Substitutions in a minibinder against SixA

The target is the phosphohistidine phosphatase SixA from Nitrosomonas.

Target sequence: MSHLLYLLRHAKSDWKREVATDFERPLSKRGLSNAPKMAAWLAKQANMPVTIISSPALRAYQTASIFAHALDIPTQDIHFDNRIYDASLDILLAVIKALPEQEKSVLLIGHNPGLDFLLQALCRQQTKPRADGKLMTTCAVAKIAVESRWQDIAKKHCMLYSLSRPREVL

Starting binder sequence: MTPEEKYRMFMAKIDEIFQDFERIELEGKIESNLDKLRQYIKDLEAIANDDPNETDQNVKNAMGLARALADQIKSFVPPQ

Here is the predicted structure of the unmutated complex.
């Protein structure tokens, strides 16, 4: 089975604005400026994502809407999963295992530290440039080859093709 | 209306508003769009307050997103 998992950490959040809850924290002006550029970059890559699953937090939704537009995915087709918000590694694995098997190329939009833990747990460390010891920054995209069914995803059984950060590719 | 149909309707409106707000902010045109942004706030608040007893989690997420986006846009728009 040949599946692609893209991990995307939501774009930069606004910490200057008072919010009722963290769930409602929006993207900053910088995040709103940078996310479309990173989304356009992703849309030009081979085997780009065709399905988006996202945390429903406002900052994740805003990131997902921007990326959906660039990827020509209808925004009503974005799949929200509440479990992705502030998720542990095991919860993120459960979300991935539940993905429909016909979805061959999936973009998962979430939060740190869960995404860093997931990236480190799934991928064997090979001679991959820029993946060595680097944390996912805001709007970073990790492209991961999953050579199994989603339900059979296993730690250290995935190949990290690339980890791309806005400062490196824009 | 099914919960799925309600969710899709809410998300389509939320996304229409967010896309236009993003464009307006990035272009630096808040001041020339105040009436439109005020109408968007009202539209989002209508979604947010649609049904306080809503049980469908997807519809509740859309209502929460509408509230949060309305509050964000309010921070850019002077009170009337």
């Amino acid at each position: 089975m040949s599946h692609l998992l893209y991990l995307l950490r939501h774009a930069k959040s606004d910490w200057k604005r008072e919010v009722a809850t963290d769930f409602e924290r929006p993207l900053s002006k910088r995040g709103l400026s940078n996310a479309p550029k990173m989304a356009a970059w992703l849309a030009k890559q081979a085997n780009m994502p065709v399905t988006i699953i996202s945390s429903p937090a406002l900052r994740a939704y805003q990131t997902a809407s921007i990326f959906a537009h660039a990827l020509d995915i209808p925004t009503q087709d974005i799949h929200f999963d509440n479990r992705i918000y502030d998720a542990s590694l095991d919860i993120l694995l459960a979300v991935i295992k539940a993905l429909p098997e016909q979805e061959k190329s999936v973009l998962l939009i979430g939060h740190n530290p869960g995404l860093d833990f997931l990236l480190q747990a799934l991928c064997r460390q090979q001679t991959k440039p820029r993946a060595d010891g680097k944390l996912m920054t805001t709007c970073a995209v990790a492209k991961i080859a999953v050579e199994s069914r989603w339900q059979d995803i296993a730690k250290k059984h995935c190949m990290l093709y690339s980890l791309s950060r806005p400062r490196e590719v824009l | 209306m099914t919960p799925e149909e309600k969710y899709r309707m809410f998300m389509a409106k939320i996304d229409e508003i967010f896309q236009d707000f993003e464009r307006i902010e990035l272009e630096g045109k808040i001041e020339s769009n105040l009436d439109k942004l005020r109408q968007y706030i009202k539209d989002l608040e209508a979604i947010a307050n649609d049904d306080p007893n809503e049980t469908d989690q997807n519809v509740k997420n859309a209502m929460g997103l509408a509230r949060a986006l309305a509050d964000q846009i309010k921070s850019f728009v002077p009170p009337q």

Nothing here is measured in a lab: the structures are computed, and each outcome is judged from the predicted interface.

The first mutant changes the binder from F to Y at position 18, in helix 1, and from Q to M at position 72, in helix 3. It comes out far behind the starting design in the prediction. Originally, F18 rests against target L32, Y61, Q62, S65 and I66, while Q72 lies on target P26 and hydrogen bonds to Q62. The mutant cannot be placed reliably on the target. An added hydroxyl may crowd the first site, and methionine cannot replace the amide's hydrogen bond, but the two effects are not separated. The starting design remains the parent, the best design so far and the basis for the next mutant.

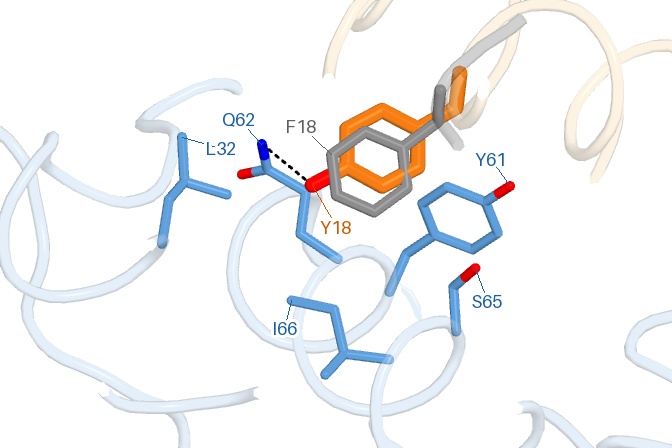
F to Y at binder position 18, with the old side chain gray, the new one orange, and target L32, Y61, Q62, S65 and I66 blue. Only one of the repeated predictions is pictured each time, with dashes for its possible hydrogen bonds; a bond that most other predictions lack is treated as absent in the text.

Changing N to H at position 61, in helix 3, comes out ahead. The asparagine touches target P56 and hydrogen bonds to N82. Histidine stays against P56, bonds to its backbone instead, and also reaches target F80. A ring that can both pack and hydrogen bond seems to suit this spot between a proline and an aromatic residue. H61 is carried forward.

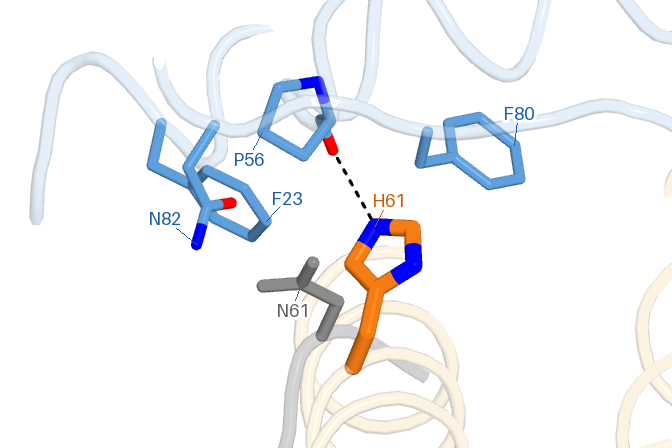
N to H at position 61, with target F23, P56, F80 and N82.

With F to I at position 18, the prediction falls behind the parent. Of the phenylalanine's broad patch, isoleucine retains only target Y61, and the binder shifts. Binder Q19 gains target T75 and binder F21 gains target L32, but I14 and D15 on the same helix lose contacts. The shorter, branched side chain probably cannot span the surface that the ring covers.

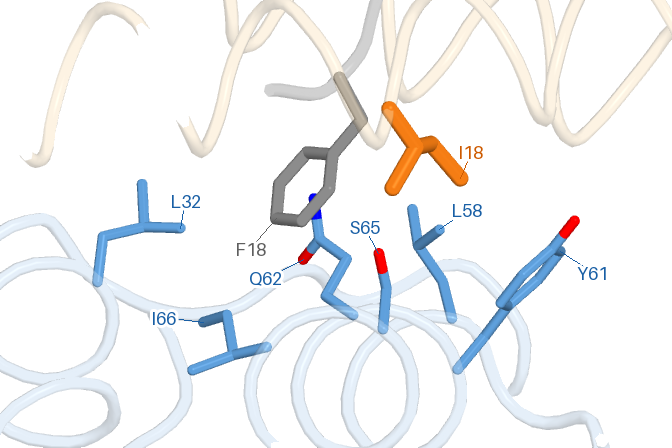
F to I at position 18, with target L32, L58, Y61, Q62, S65 and I66.

The next mutant combines E to F at position 25, in helix 1, with D to F at position 71, in helix 3, and comes out ahead. Where E25 only grazes K29 and L32 on a target helix, F25 settles against both. D71 sits near the similarly negative target E24, whereas F71 carries no charge and leans on target R17. Better nonpolar packing and relief of repulsion could each help, though this pair alone cannot divide the credit. Both substitutions enter the parent.

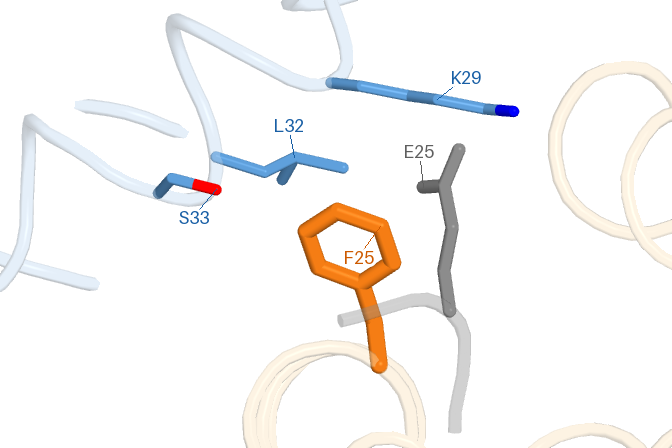
E to F at position 25, with target K29, L32 and S33.

Replacing A with G at position 68, in helix 3, also moves the design ahead. The alanine methyl touches target E24 and L58, which glycine hardly reaches. Meanwhile, binder R67 forms a salt bridge with target E24, although binder Q19 loses its hydrogen bonds to target S65. Glycine usually destabilizes a helix, but here removing the methyl may give the neighboring charge pair room to form. G68 is kept.

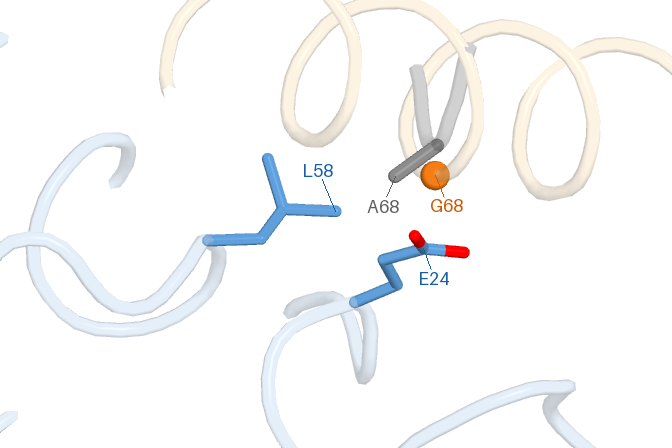
A to G at position 68, with target E24 and L58.

Pairing E to Q at position 22, in helix 1, with G to E at position 64, in helix 3, leaves the prediction about level. Q22 preserves the contact with target I66 and adds packing and a backbone hydrogen bond at L32. Position 64 stays marginal, skimming target E24 before and both F23 and E24 after. The added contacts bring no clear net gain, and neither substitution is kept.

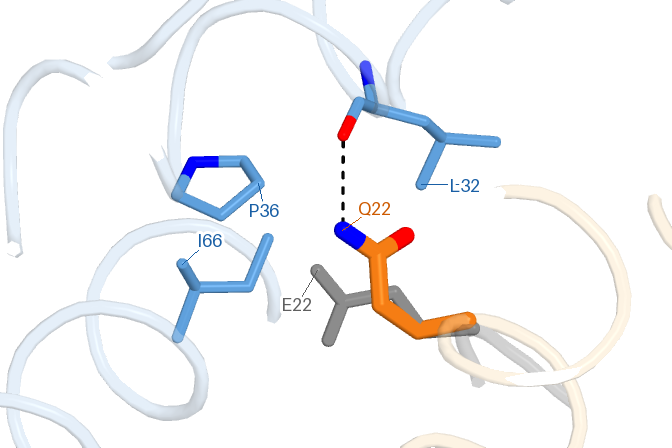
E to Q at position 22, with target L32, P36 and I66.

A mutant with G to L at position 64 finishes roughly even with the parent. Like glycine, leucine scarcely reaches target E24, so its extra nonpolar surface apparently finds little to cover. The parent retains G64.

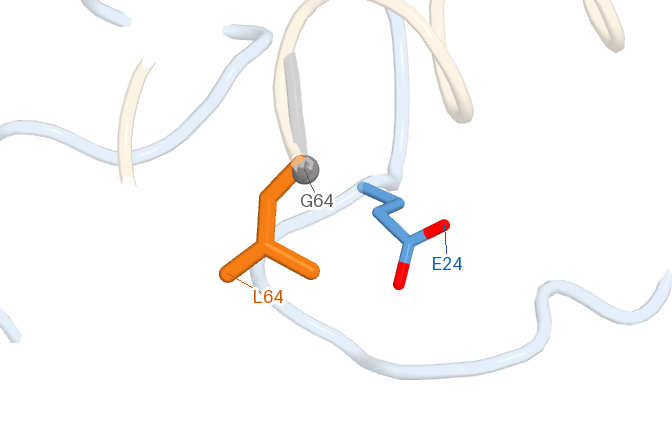
G to L at position 64, with target E24.

Changing Q to V at position 72 puts the design far behind. In the parent, this glutamine rests on target P26 and hydrogen bonds to both Q62 and the backbone of L27. The prediction finds no dependable arrangement for the mutant. Valine is short, favors helices less and has no polar side-chain group. Since the earlier mutant containing M72 also falls far behind, loss of the amide is a plausible common cause.

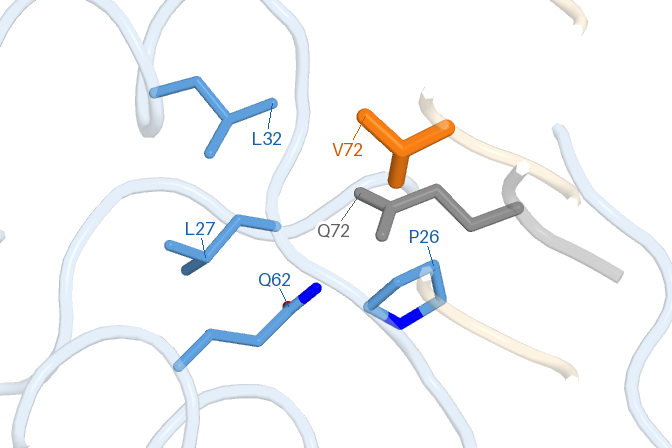
Q to V at position 72, with target P26, L27, L32 and Q62.

With G to K at position 64, the outcome is essentially unchanged. Lysine does reach far enough to lie against target F23 and E24, yet it is not retained. Glycine, leucine and lysine fare alike here, as does the pair containing glutamate, suggesting that this position contributes little.

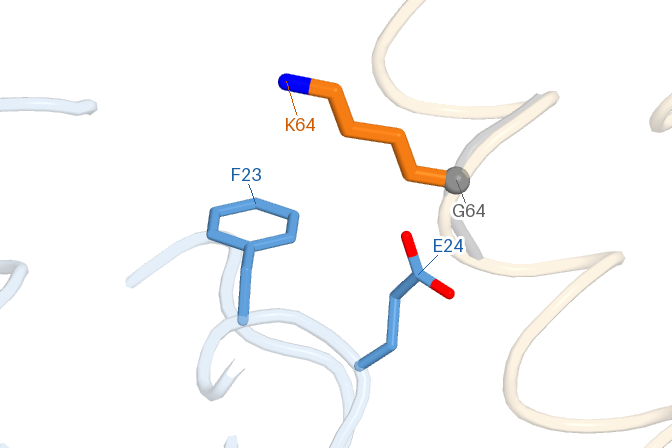
G to K at position 64, with target F23 and E24.

The substitution F to W at position 76, in helix 3, comes out about level. Phenylalanine touches target K29, and the larger tryptophan adds L32. Binder F21 loses its own contact with that leucine, so one ring may simply be taking over from another. F76 stays.

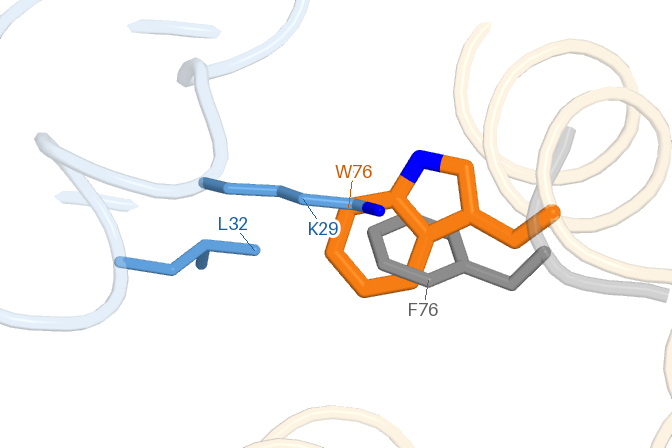
F to W at position 76, with target K29 and L32.

Together, F to W at position 18 and L to F at position 26, both in helix 1, come out behind. W18 covers much the same patch as F18, adding target Y61 and hydrogen bonding to S65. F26 meets target P36, which the leucine only brushes in this parent, while binder F21 loses target L32. Extra bulk may disturb the fit, but the contacts neither clearly explain the setback nor assign it to one substitution.

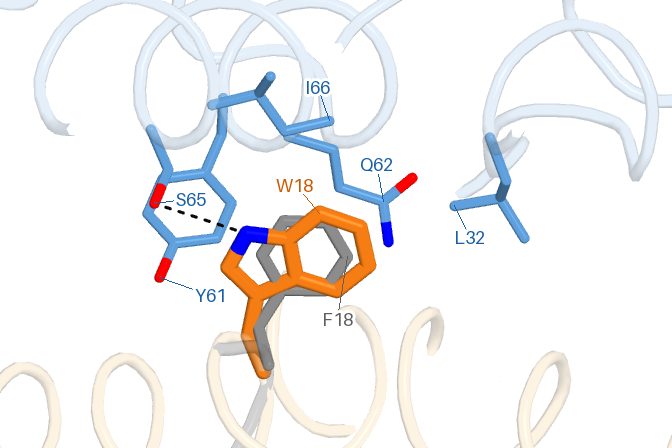
F to W at position 18, with target L32, Y61, Q62, S65 and I66.

Another mutant carries F to Q at position 18 and F to K at position 25, and it lands far behind the parent. Both original rings lie against target L32, with F18 also covering Q62, S65 and I66, and F25 covering K29. No trustworthy placement emerges for the mutant. Making both side chains polar probably breaks up a shared hydrophobic patch.

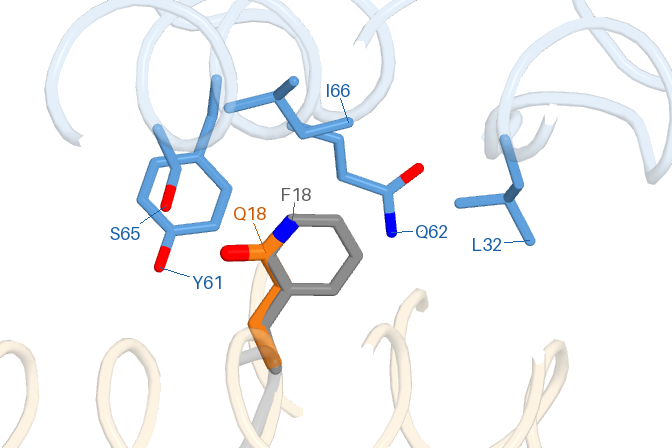
F to Q at position 18, laid onto the parent's pose, with target L32, Y61, Q62, S65 and I66.

On its own, F to K at position 25 also comes out far behind. The modelled complex is again too uncertain to read, so this substitution is enough to do severe damage even with F18 present. It removes the ring from target K29 and L32, and may add repulsion by bringing a positive charge close to K29.

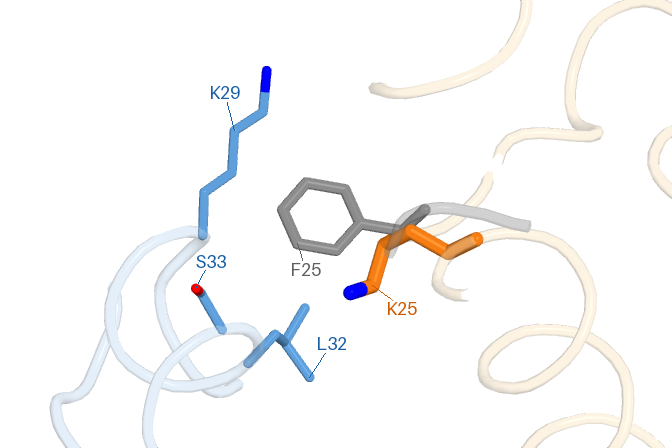
F to K at position 25, with target K29, L32 and S33.

Changing F to E at position 25 leaves the design behind the parent. Glutamate, the starting residue, once more makes only glancing contact with target K29 and L32. Because F71 remains, this comparison shows that F25 helps the prediction in its own right. Both charged replacements fare worse than the ring, and glutamate may cost less than lysine because it does not repel K29.

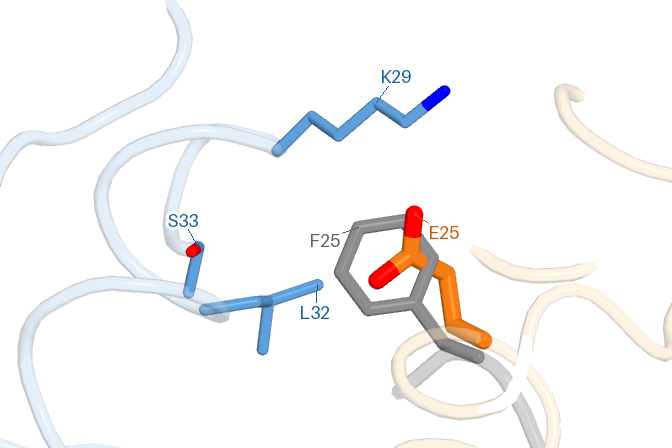
F to E at position 25, with target K29, L32 and S33.

The prediction hardly moves with Y to Q at position 7, in helix 1. Tyrosine only brushes target F80, and glutamine has no consistent partner on the target. There seems to be little interaction here to lose, and the parent keeps Y7.

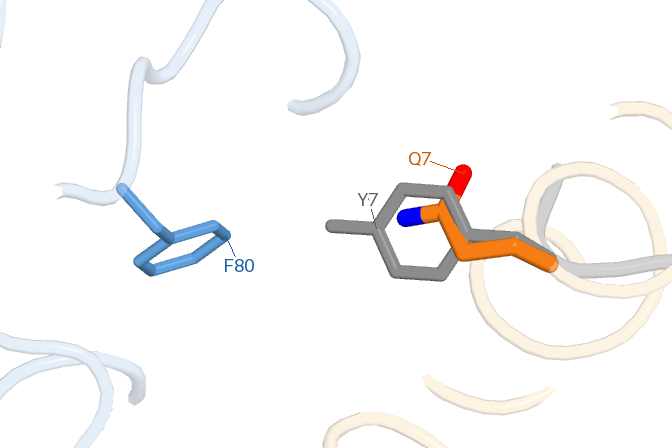
Y to Q at position 7, with target F80.

Swapping D to M at position 15, in helix 1, ends in a near tie. Aspartate hydrogen bonds to target Y61 and T75. Methionine bonds to Y61 through its own backbone and spreads across target Y61, S65, T75, I78 and F80. Binder M11 and Q19 gain contacts too, but binder H61 loses its hold on target P56 and F80. The gains and losses may cancel, and D15 stays.

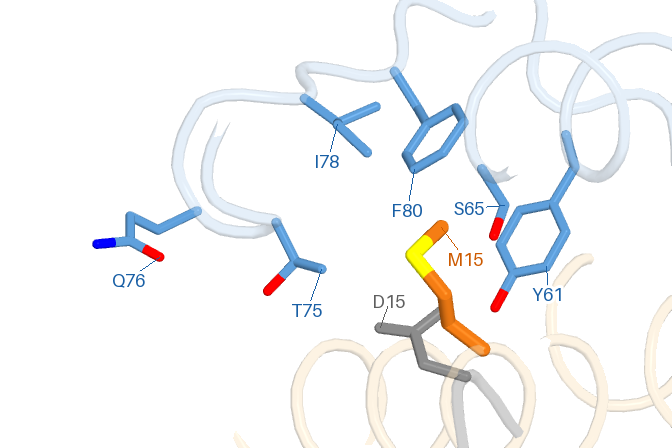
D to M at position 15, with target Y61, S65, T75, Q76, I78 and F80.

A mutant with F to N at position 71 comes out about even. In this parent the ring lies on target loop residues E18 and V19, whereas N71 uses its backbone to hydrogen bond to target R17. The ring therefore appears dispensable. Any benefit of the earlier substitution here may come from removing the negative charge near target E24, though no mutant tests that alone. The parent is unchanged.

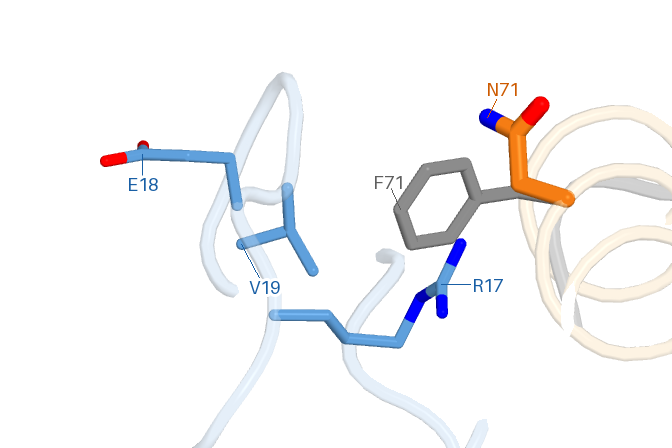
F to N at position 71, with target R17, E18 and V19.

The best design overall carries E to F at position 25, N to H at position 61, A to G at position 68 and D to F at position 71. It comes out far ahead of the start, with a confidently predicted interface.

Final binder sequence: MTPEEKYRMFMAKIDEIFQDFERIFLEGKIESNLDKLRQYIKDLEAIANDDPNETDQNVKHAMGLARGLAFQIKSFVPPQ

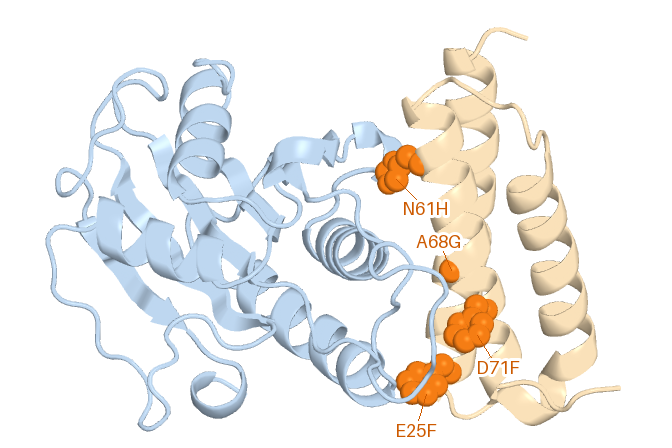
The whole final complex, with the target pale blue, the binder pale orange and the side chains that differ from the start as orange spheres.

The predictions favor a binder whose helix 1 presents two phenylalanines: F18 against target L32, Q62, S65 and I66, and F25 against target K29 and L32. On helix 3, they favor glutamine at 72 to hydrogen bond with target Q62 and the L27 backbone, and histidine at 61 beside target P56 and F80. Glycine is preferred to alanine at 68, perhaps because it lets binder R67 pair with target E24. Binder positions 7, 15, 22, 64, 71 and 76 tolerate the alternatives tried, and added contacts there do not by themselves improve the prediction.

For predicted binding, the changes to avoid are a charge at 25, especially a positive one, a smaller branched residue at 18, and a nonpolar replacement for the amide at 72. Larger or more polar residues at 18 also look unfavorable, although they appear only alongside other substitutions. Keeping a negative charge at 71 away from target E24 is a reasonable but less certain precaution.